Mutations in an antibody Fv against a phosphopantetheine-containing protein

Target, a phosphopantetheine-containing protein from Enterobacterales: MSEVIKSEIYSIVCEMLCDAKDLEPETLSEDLPLKSLKLDSLDYVELMVLVKREFDISLSADMFIEHPDMTLGEMCQMLEALR

Starting Fv: VH: EVQLVESGAEVKKPGASVKVSCKASGYTFTKYAITWVRQAPGQGLEWMGWINPESGTTNYAQRLQGRVTMTTDTSTSTAYMELRSLRSDDTAVYYCARIFRSRRSAGGVAFDPWGQGTLVTVSS VL: DIQMTQSPSSLSASVGDRVTITCRASQSIFIEFNWYQQKPGKAPKLLISADGSRASGVPSRFSGSGSGTDFTLTISSLQPDDFATYYCQQLFIIYYTFGQGTKLEIK

Predicted structure:
């Protein structure tokens, strides 16, 4: 169950991040630190809007503040827990 | 030319509400957030919050939580800021601004352009 | 706790002087800075974005730099048009905070 659901959230989030930062999909991995992508305030807003629209998840800035070193995979696991 | 034009000056009594408008032109209104900043006489700038016109998502400064509401009307490309339960220390010029980034992947998010400002005076 | 300070609060200088204004963050992660100029009775105007780029029409004598928690605005050779109040703006994820301002006056 978790692997398929995590892959769904992961796939959609990665698509947004690649589009936002002009990246190829193979440059992203589950162990990539999110902070290395250097998201700006508009990218954070877009991510919050995306996860609310696609998964009905209310993502707040507290996730990033409380987990400054989280990886892309860890973020997607936390998003799954908030469903 | 990208422009933000605000509504005219207002005089209010303590306890009242004020709603300032900000009409945008020269760009696709739904693509950029609108932010509000106020400046009390002789004082610095205070960020109040922003609204995403596409989603309606808002984020308010902690000091103003519960007193401020930001909305948009996409059919008129207009943003609104309403401040309730006014006090004399809410006397300020209220600016709207666009949250803009020239290149998505390069960063550099900033407030550009700004409206001309709306003086709101709260006095008994 | 995310804190920031802008210094100095005021500065007197002559035409031709080199001027620096500093903003300091309490942490370096998730923090970016912008710089704005404001003249009396006018809205603020963007000078320098966090990526170090100058806004359109801003003269090359204005530059921004940053290292760790310290960010500076430099005017390399002060001109009469530069006497104004300058604000830094801290960006922290989706939150924005302005410095207290630096009033730059003619000596």
């Amino acid at each position: 169950m978790s692997e398929v659901i995590k892959s769904e959230i992961y796939s959609i989030v990665c698509e947004m991040l690649c589009d936002a930062k002009d990246l190829e999909p193979e440059t992203l991995s589950e162990d990539l630190p999110l902070k290395s992508l250097k998201l700006d305030s508009l990218d954070y807003v877009e991510l919050m809007v995306l996860v609310k629209r696609e998964f009905d998840i209310s993502l707040s800035a507290d996730m990033f503040i409380e987990h400054p070193d989280m990886t892309l995979g860890e973020m997607c696991q936390m998003l799954e827990a908030l469903r | 030319e990208v422009q933000l034009v605000e509504s005219g000056a207002e005089v209010k009594k303590p306890g009242a509400s004020v709603k300032v408008s900000c009409k945008a032109s020269g760009y696709t209104f739904t693509k950029y957030a609108i932010t509000w900043v106020r400046q009390a006489p002789g004082q610095g700038l205070e960020w109040m919050g922003w609204i995403n016109p596409e989603s309606g998502t808002t984020n308010y400064a902690q000091r103003l939580q519960g007193r401020v509401t930001m909305t948009t009307d996409t059919s008129t490309s207009t943003a609104y800021m309403e401040l309730r339960s006014l006090r004399s220390d809410d006397t300020a010029v209220y600016y709207c601004a666009r949250i803009f980034r020239s290149r998505r992947s390069a960063g550099g998010v900033a407030f550009d352009p700004w409206g001309q400002g709306t003086l709101v005076t709260v006095s008994s | 706790d995310i804190q920031m300070t802008q210094s100095p609060s005021s500065l007197s200088a002559s035409v031709g002087d080199r001027v620096t204004i500093t903003c300091r963050a309490s942490q370096s992660i998730f923090i970016e800075f912008n710089w704005y100029q404001q003249k009396p009775g006018k809205a603020p105007k963007l000078l320098i974005s966090a990526d170090g780029s100058r806004a359109s029409g801003v003269p090359s004598r204005f530059s921004g730099s940053g290292s760790g928690t310290d960010f500076t605005l430099t005017i390399s050779s002060l001109q009469p048009d530069d006497f104004a109040t300058y604000y830094c703006q801290q960006l922290f994820i989706i939150y924005y905070t302005f410095g207290q301002g630096t009033k730059l006056e003619i000596k």

The site was a largely helical surface where acidic target residues D40 and D43 lay beside hydrophobic L42, Y44, V45, M48, A61 and I65. Heavy chain (HC) and light chain (LC) positions are numbered sequentially, and residues without either label are the target's. All structures and binding effects here were computed, not measured. Each design was made from the best so far, the reference, and compared with it.

The first design changed HC A to F at position 33 (CDR-H1) and HC R to E at position 101 (CDR-H3). HC A33 had no steady contact, while HC R101 touched L42 and formed salt bridges with D40 and D43. After these mutations, the binder was predicted to bind tighter, and it became the reference. The pose shifted, and both new residues lay against L42. Added hydrophobic contact may have outweighed placing a negative charge near D40.

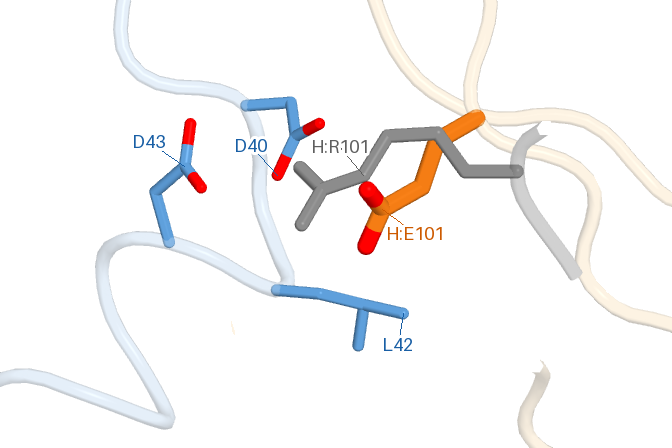
HC R to E at position 101 near D40, L42 and D43, with the old side chain gray, the new one orange and target residues blue. Here and below, any dashes link polar atoms that lie close in one sampled model; a bond that most other predictions lack is treated as absent in the text.

The next design changed HC N to S at position 52 (CDR-H2), which had no steady contact, and LC I to L at position 93 (CDR-L3), which touched Y44, A61 and F64 and made a backbone hydrogen bond to S41. In this model, binding appeared no better or worse, so the reference stood. In a shifted pose, HC S52 reached V49, HC F33 added V45, E46 and V49, and LC L93 added I65. Losses elsewhere, including the hydrogen bond, perhaps offset these gains.

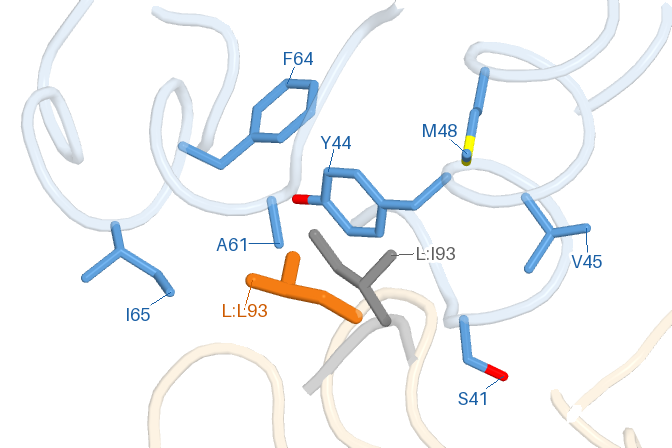
LC I to L at position 93 among Y44, A61, F64 and I65.

HC F to M at position 33 was paired with LC F to R at position 92. The rings had rested on L42 and on F64 and I65, respectively. The pair was predicted to be highly detrimental to binding and was dropped. No reliable pose emerged, possibly because hydrophobic patches lost both rings and one was offered a charge instead.

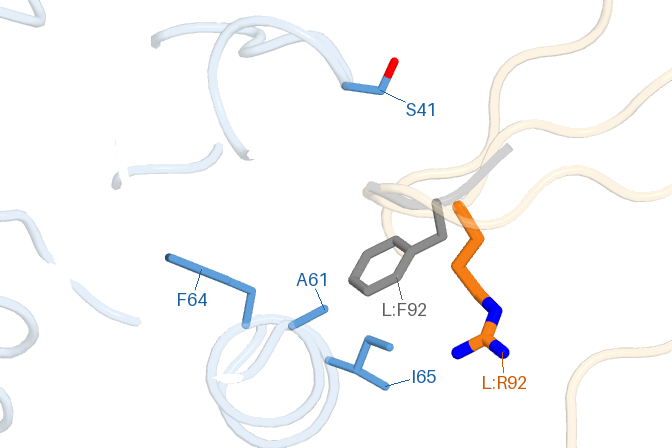
LC F to R at position 92 near F64 and I65.

Another design changed LC I to L at position 29 (CDR-L1), which touched I65, and LC Y to R at position 96, which grazed S41 and L42. The prediction was sharply reduced affinity, and neither was kept. The complex could not be modelled confidently. Arginine may suit this uncharged spot poorly, though its effect was not isolated.

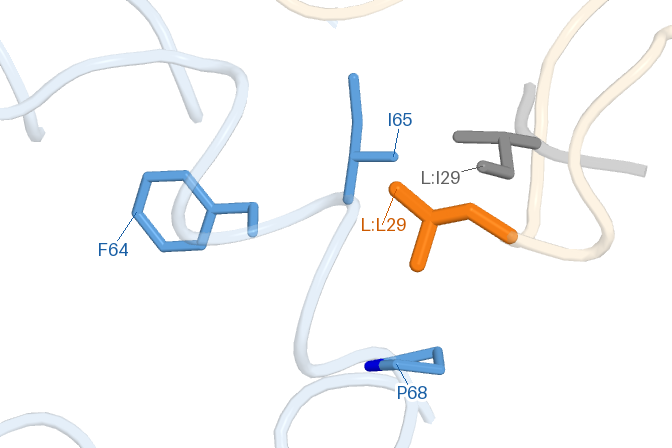
LC I to L at position 29 near F64, I65 and P68.

LC E to P at position 32 came with LC L to Y at position 91. The glutamate, though near D40, hydrogen-bonded to S41, including its backbone; the leucine only brushed S41. Together they greatly impaired predicted binding and were discarded. The pose became uncertain. Proline cannot replace those hydrogen bonds, and tyrosine may have crowded the site.

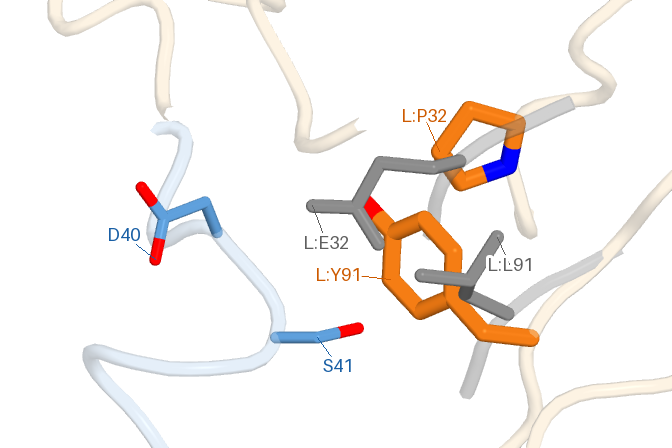
LC E to P at position 32 and L to Y at position 91 near D40 and S41, overlaid on the earlier pose.

LC L to Y at position 91, at the edge of S41, was then combined with LC I to V at position 31, which lay against D40 and Y44. After these mutations, the binder was expected to bind far more loosely, and the reference stayed. With no dependable pose for either design containing it, the bulky tyrosine was a suspect, although it was never tested alone.

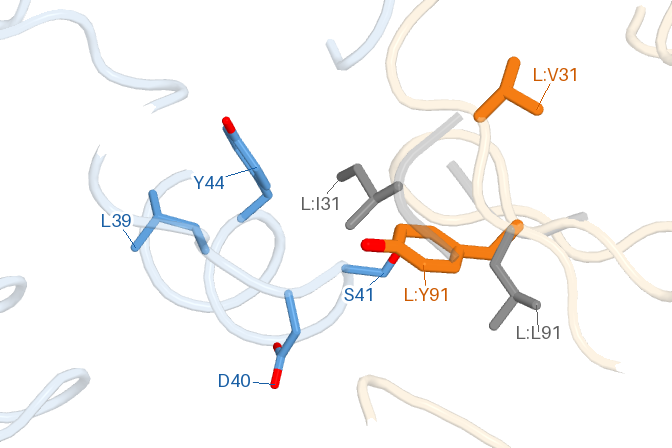
LC I to V at position 31 and L to Y at position 91 near D40, S41 and Y44, overlaid on the earlier pose.

The following design changed LC F to V at position 92, which contacted F64 and I65, and LC I to L at position 94, which contacted A61. In this model, the pair left the binder much worse at binding and was set aside. No convincing pose was found. Both replacements of LC F92 accompanied large losses, suggesting that the ring mattered, though partner mutations could have contributed.

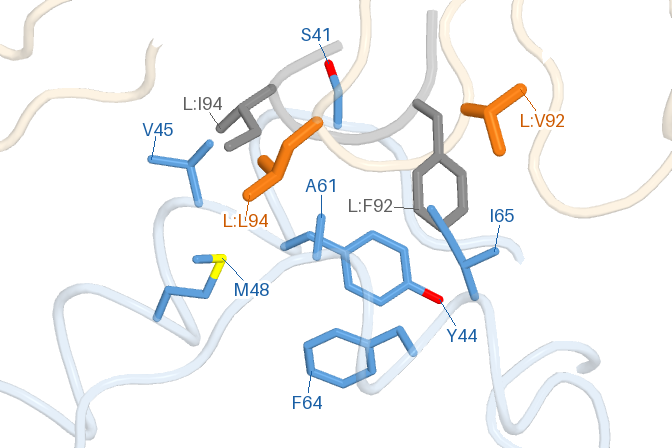
LC F to V at position 92 and I to L at position 94 near A61, F64 and I65.

HC G to D at position 108 was tried with LC Y to T at position 95. The glycine skimmed D40, and the tyrosine hydrogen-bonded to D62. The combination was predicted to be very harmful to binding and was not retained. The binder could not be placed reliably. Aspartate may have been repelled by D40, and threonine was perhaps too short.

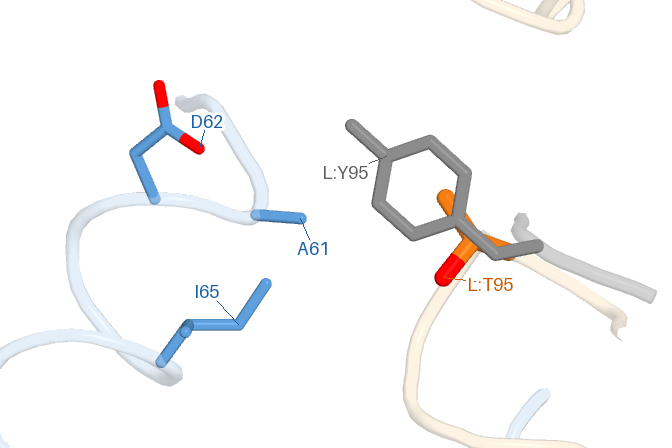
LC Y to T at position 95 near A61, D62 and I65.

Next came LC I to A at position 93 and LC Y to H at position 95. The isoleucine touched Y44, A61 and F64, its backbone bonding to S41, while the tyrosine bonded to D62. The computed effect was strongly affinity-reducing, so both were dropped. The pose was unresolved. Since leucine had been tolerated at LC 93, alanine may have left too little hydrophobic bulk.

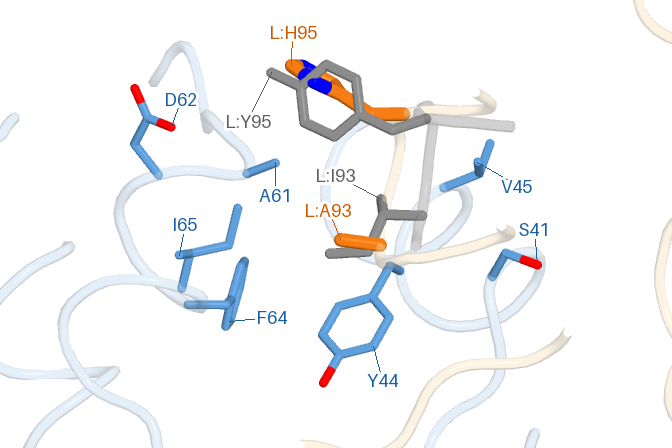
LC I to A at position 93 and Y to H at position 95 near Y44, A61, D62 and F64.

HC T to A at position 57 (CDR-H2), which lacked steady contact, was paired with LC E to Y at position 32, the hydrogen-bond partner of S41. These severely impaired modelled binding and were rejected. No trustworthy pose resulted. As with proline, losing the glutamate's bonds may have cost more than removing its charge near D40 gained.

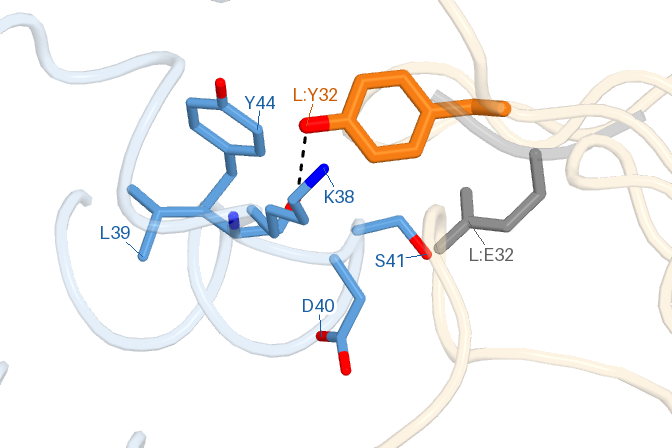
LC E to Y at position 32 near D40, S41 and Y44.

HC G to D at position 108, bordering D40, was then joined by LC I to F at position 29, which rested on I65. After these mutations, predicted binding was far weaker, leaving the reference unchanged. The pose was again uncertain. Repulsion from D40, or lost glycine flexibility, would fit both designs with this aspartate, but neither isolated it.

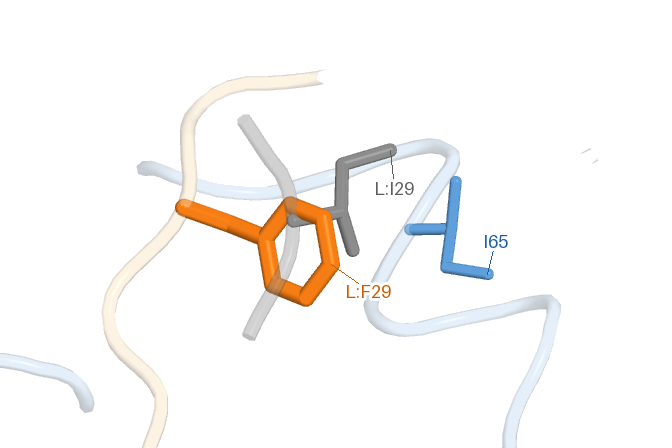
LC I to F at position 29 near I65, overlaid on the earlier pose.

Another design combined HC N to S at position 52, where asparagine made no steady contact, with HC E to R at position 101, where glutamate touched L42 near D40. In this model, the binder appeared better at binding, and it became the reference. Arginine restored the salt bridges to D40 and D43, a likely source of the gain. The pose shifted, and HC S52 met V49 while HC F33 spread onto V45, E46 and V49, as in the earlier serine design. LC I29 lost I65.

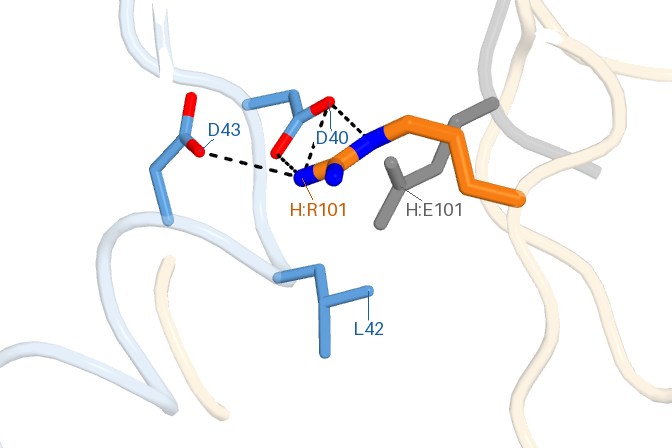
HC E to R at position 101 near D40, L42 and D43.

LC Y to L at position 95 accompanied LC Y to F at position 96. The former now touched A61; the latter lay against S41 and V45 and hydrogen-bonded to S41. The pair was predicted to be neutral for binding and was not adopted. Leucine only grazed A61, while phenylalanine kept the packing without the hydrogen bond, suggesting that neither hydroxyl was essential here.

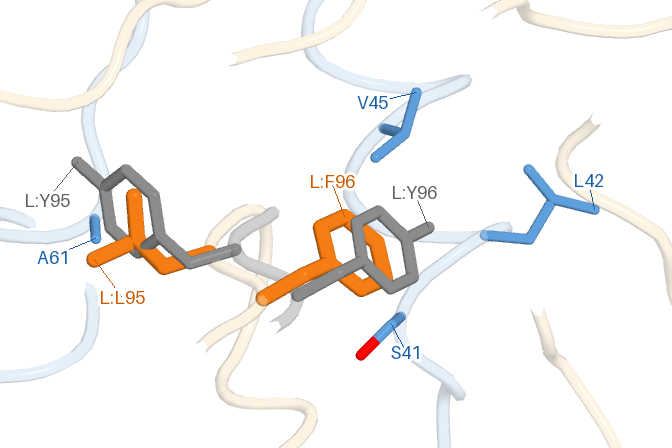
LC Y to L at position 95 and Y to F at position 96 near S41, V45 and A61.

HC T to I at position 57, by now touching V49, was combined with LC I to D at position 29, which only brushed P68. The prediction was enhanced affinity, and this design became the reference. HC I57 reached V49, K52 and R53, HC N59 gained M48, and LC D29 had no steady contact. Isoleucine plausibly helped by covering valine and the aliphatic stems of the basic residues, though the mutations were not separated.

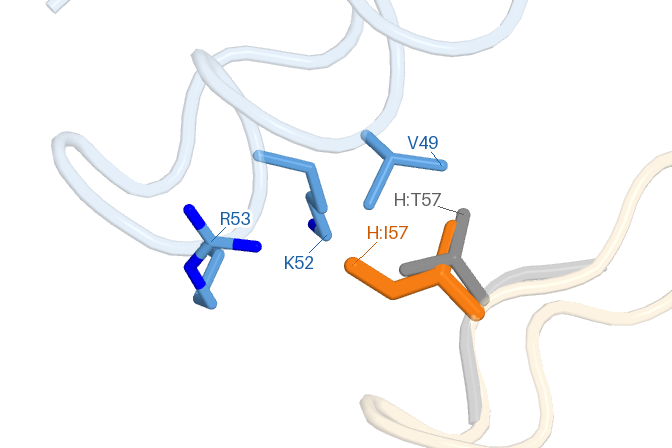
HC T to I at position 57 near V49, K52 and R53.

HC S to L at position 55, which grazed V49, was tried with HC S to Q at position 105, which touched K21. The pair impaired predicted binding and was not kept. Leucine reached R53, but glutamine lost K21, perhaps because that spot favored a small side chain.

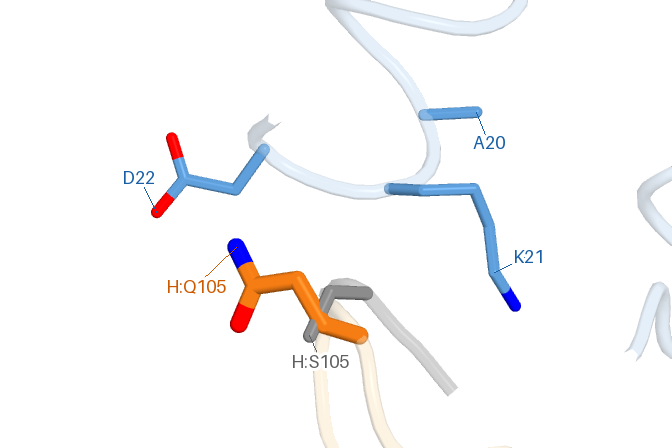
HC S to Q at position 105 near A20, K21 and D22.

The best design carried HC A to F at position 33, N to S at position 52 and T to I at position 57, plus LC I to D at position 29, with HC R101 restored. It had a confidently modelled interface and was predicted to bind far better than the start.

Final Fv: VH: EVQLVESGAEVKKPGASVKVSCKASGYTFTKYFITWVRQAPGQGLEWMGWISPESGITNYAQRLQGRVTMTTDTSTSTAYMELRSLRSDDTAVYYCARIFRSRRSAGGVAFDPWGQGTLVTVSS VL: DIQMTQSPSSLSASVGDRVTITCRASQSDFIEFNWYQQKPGKAPKLLISADGSRASGVPSRFSGSGSGTDFTLTISSLQPDDFATYYCQQLFIIYYTFGQGTKLEIK

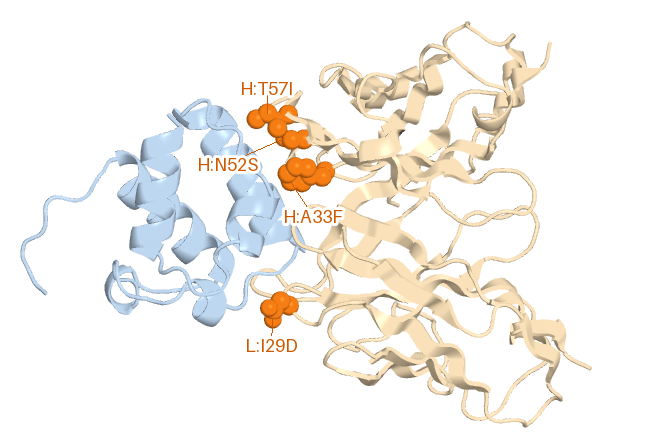
The final complex, with the target pale blue, the binder pale orange and side chains differing from the start as orange spheres.

The predictions favored hydrophobic cover along the target's helices: aromatic HC F33 and W50 over the stretch from L42 to V49, small HC S52 beside V49, and HC I57 reaching toward K52 and R53. LC F30, F92, I93 and I94 covered the patch around Y44, A61, F64 and I65. Acidic residues were best met by arginine, with HC R101 pairing with D40 and D43, and HC R104 with D19. At LC 95 and 96, leucine and phenylalanine served about as well as tyrosine.

The predictions argued against replacing LC E32 or F92, shrinking LC I93, enlarging LC L91 or HC S105, and placing aspartate at HC 108 or arginine at LC 96. Because all mutations came in pairs, these cautions remain inferences.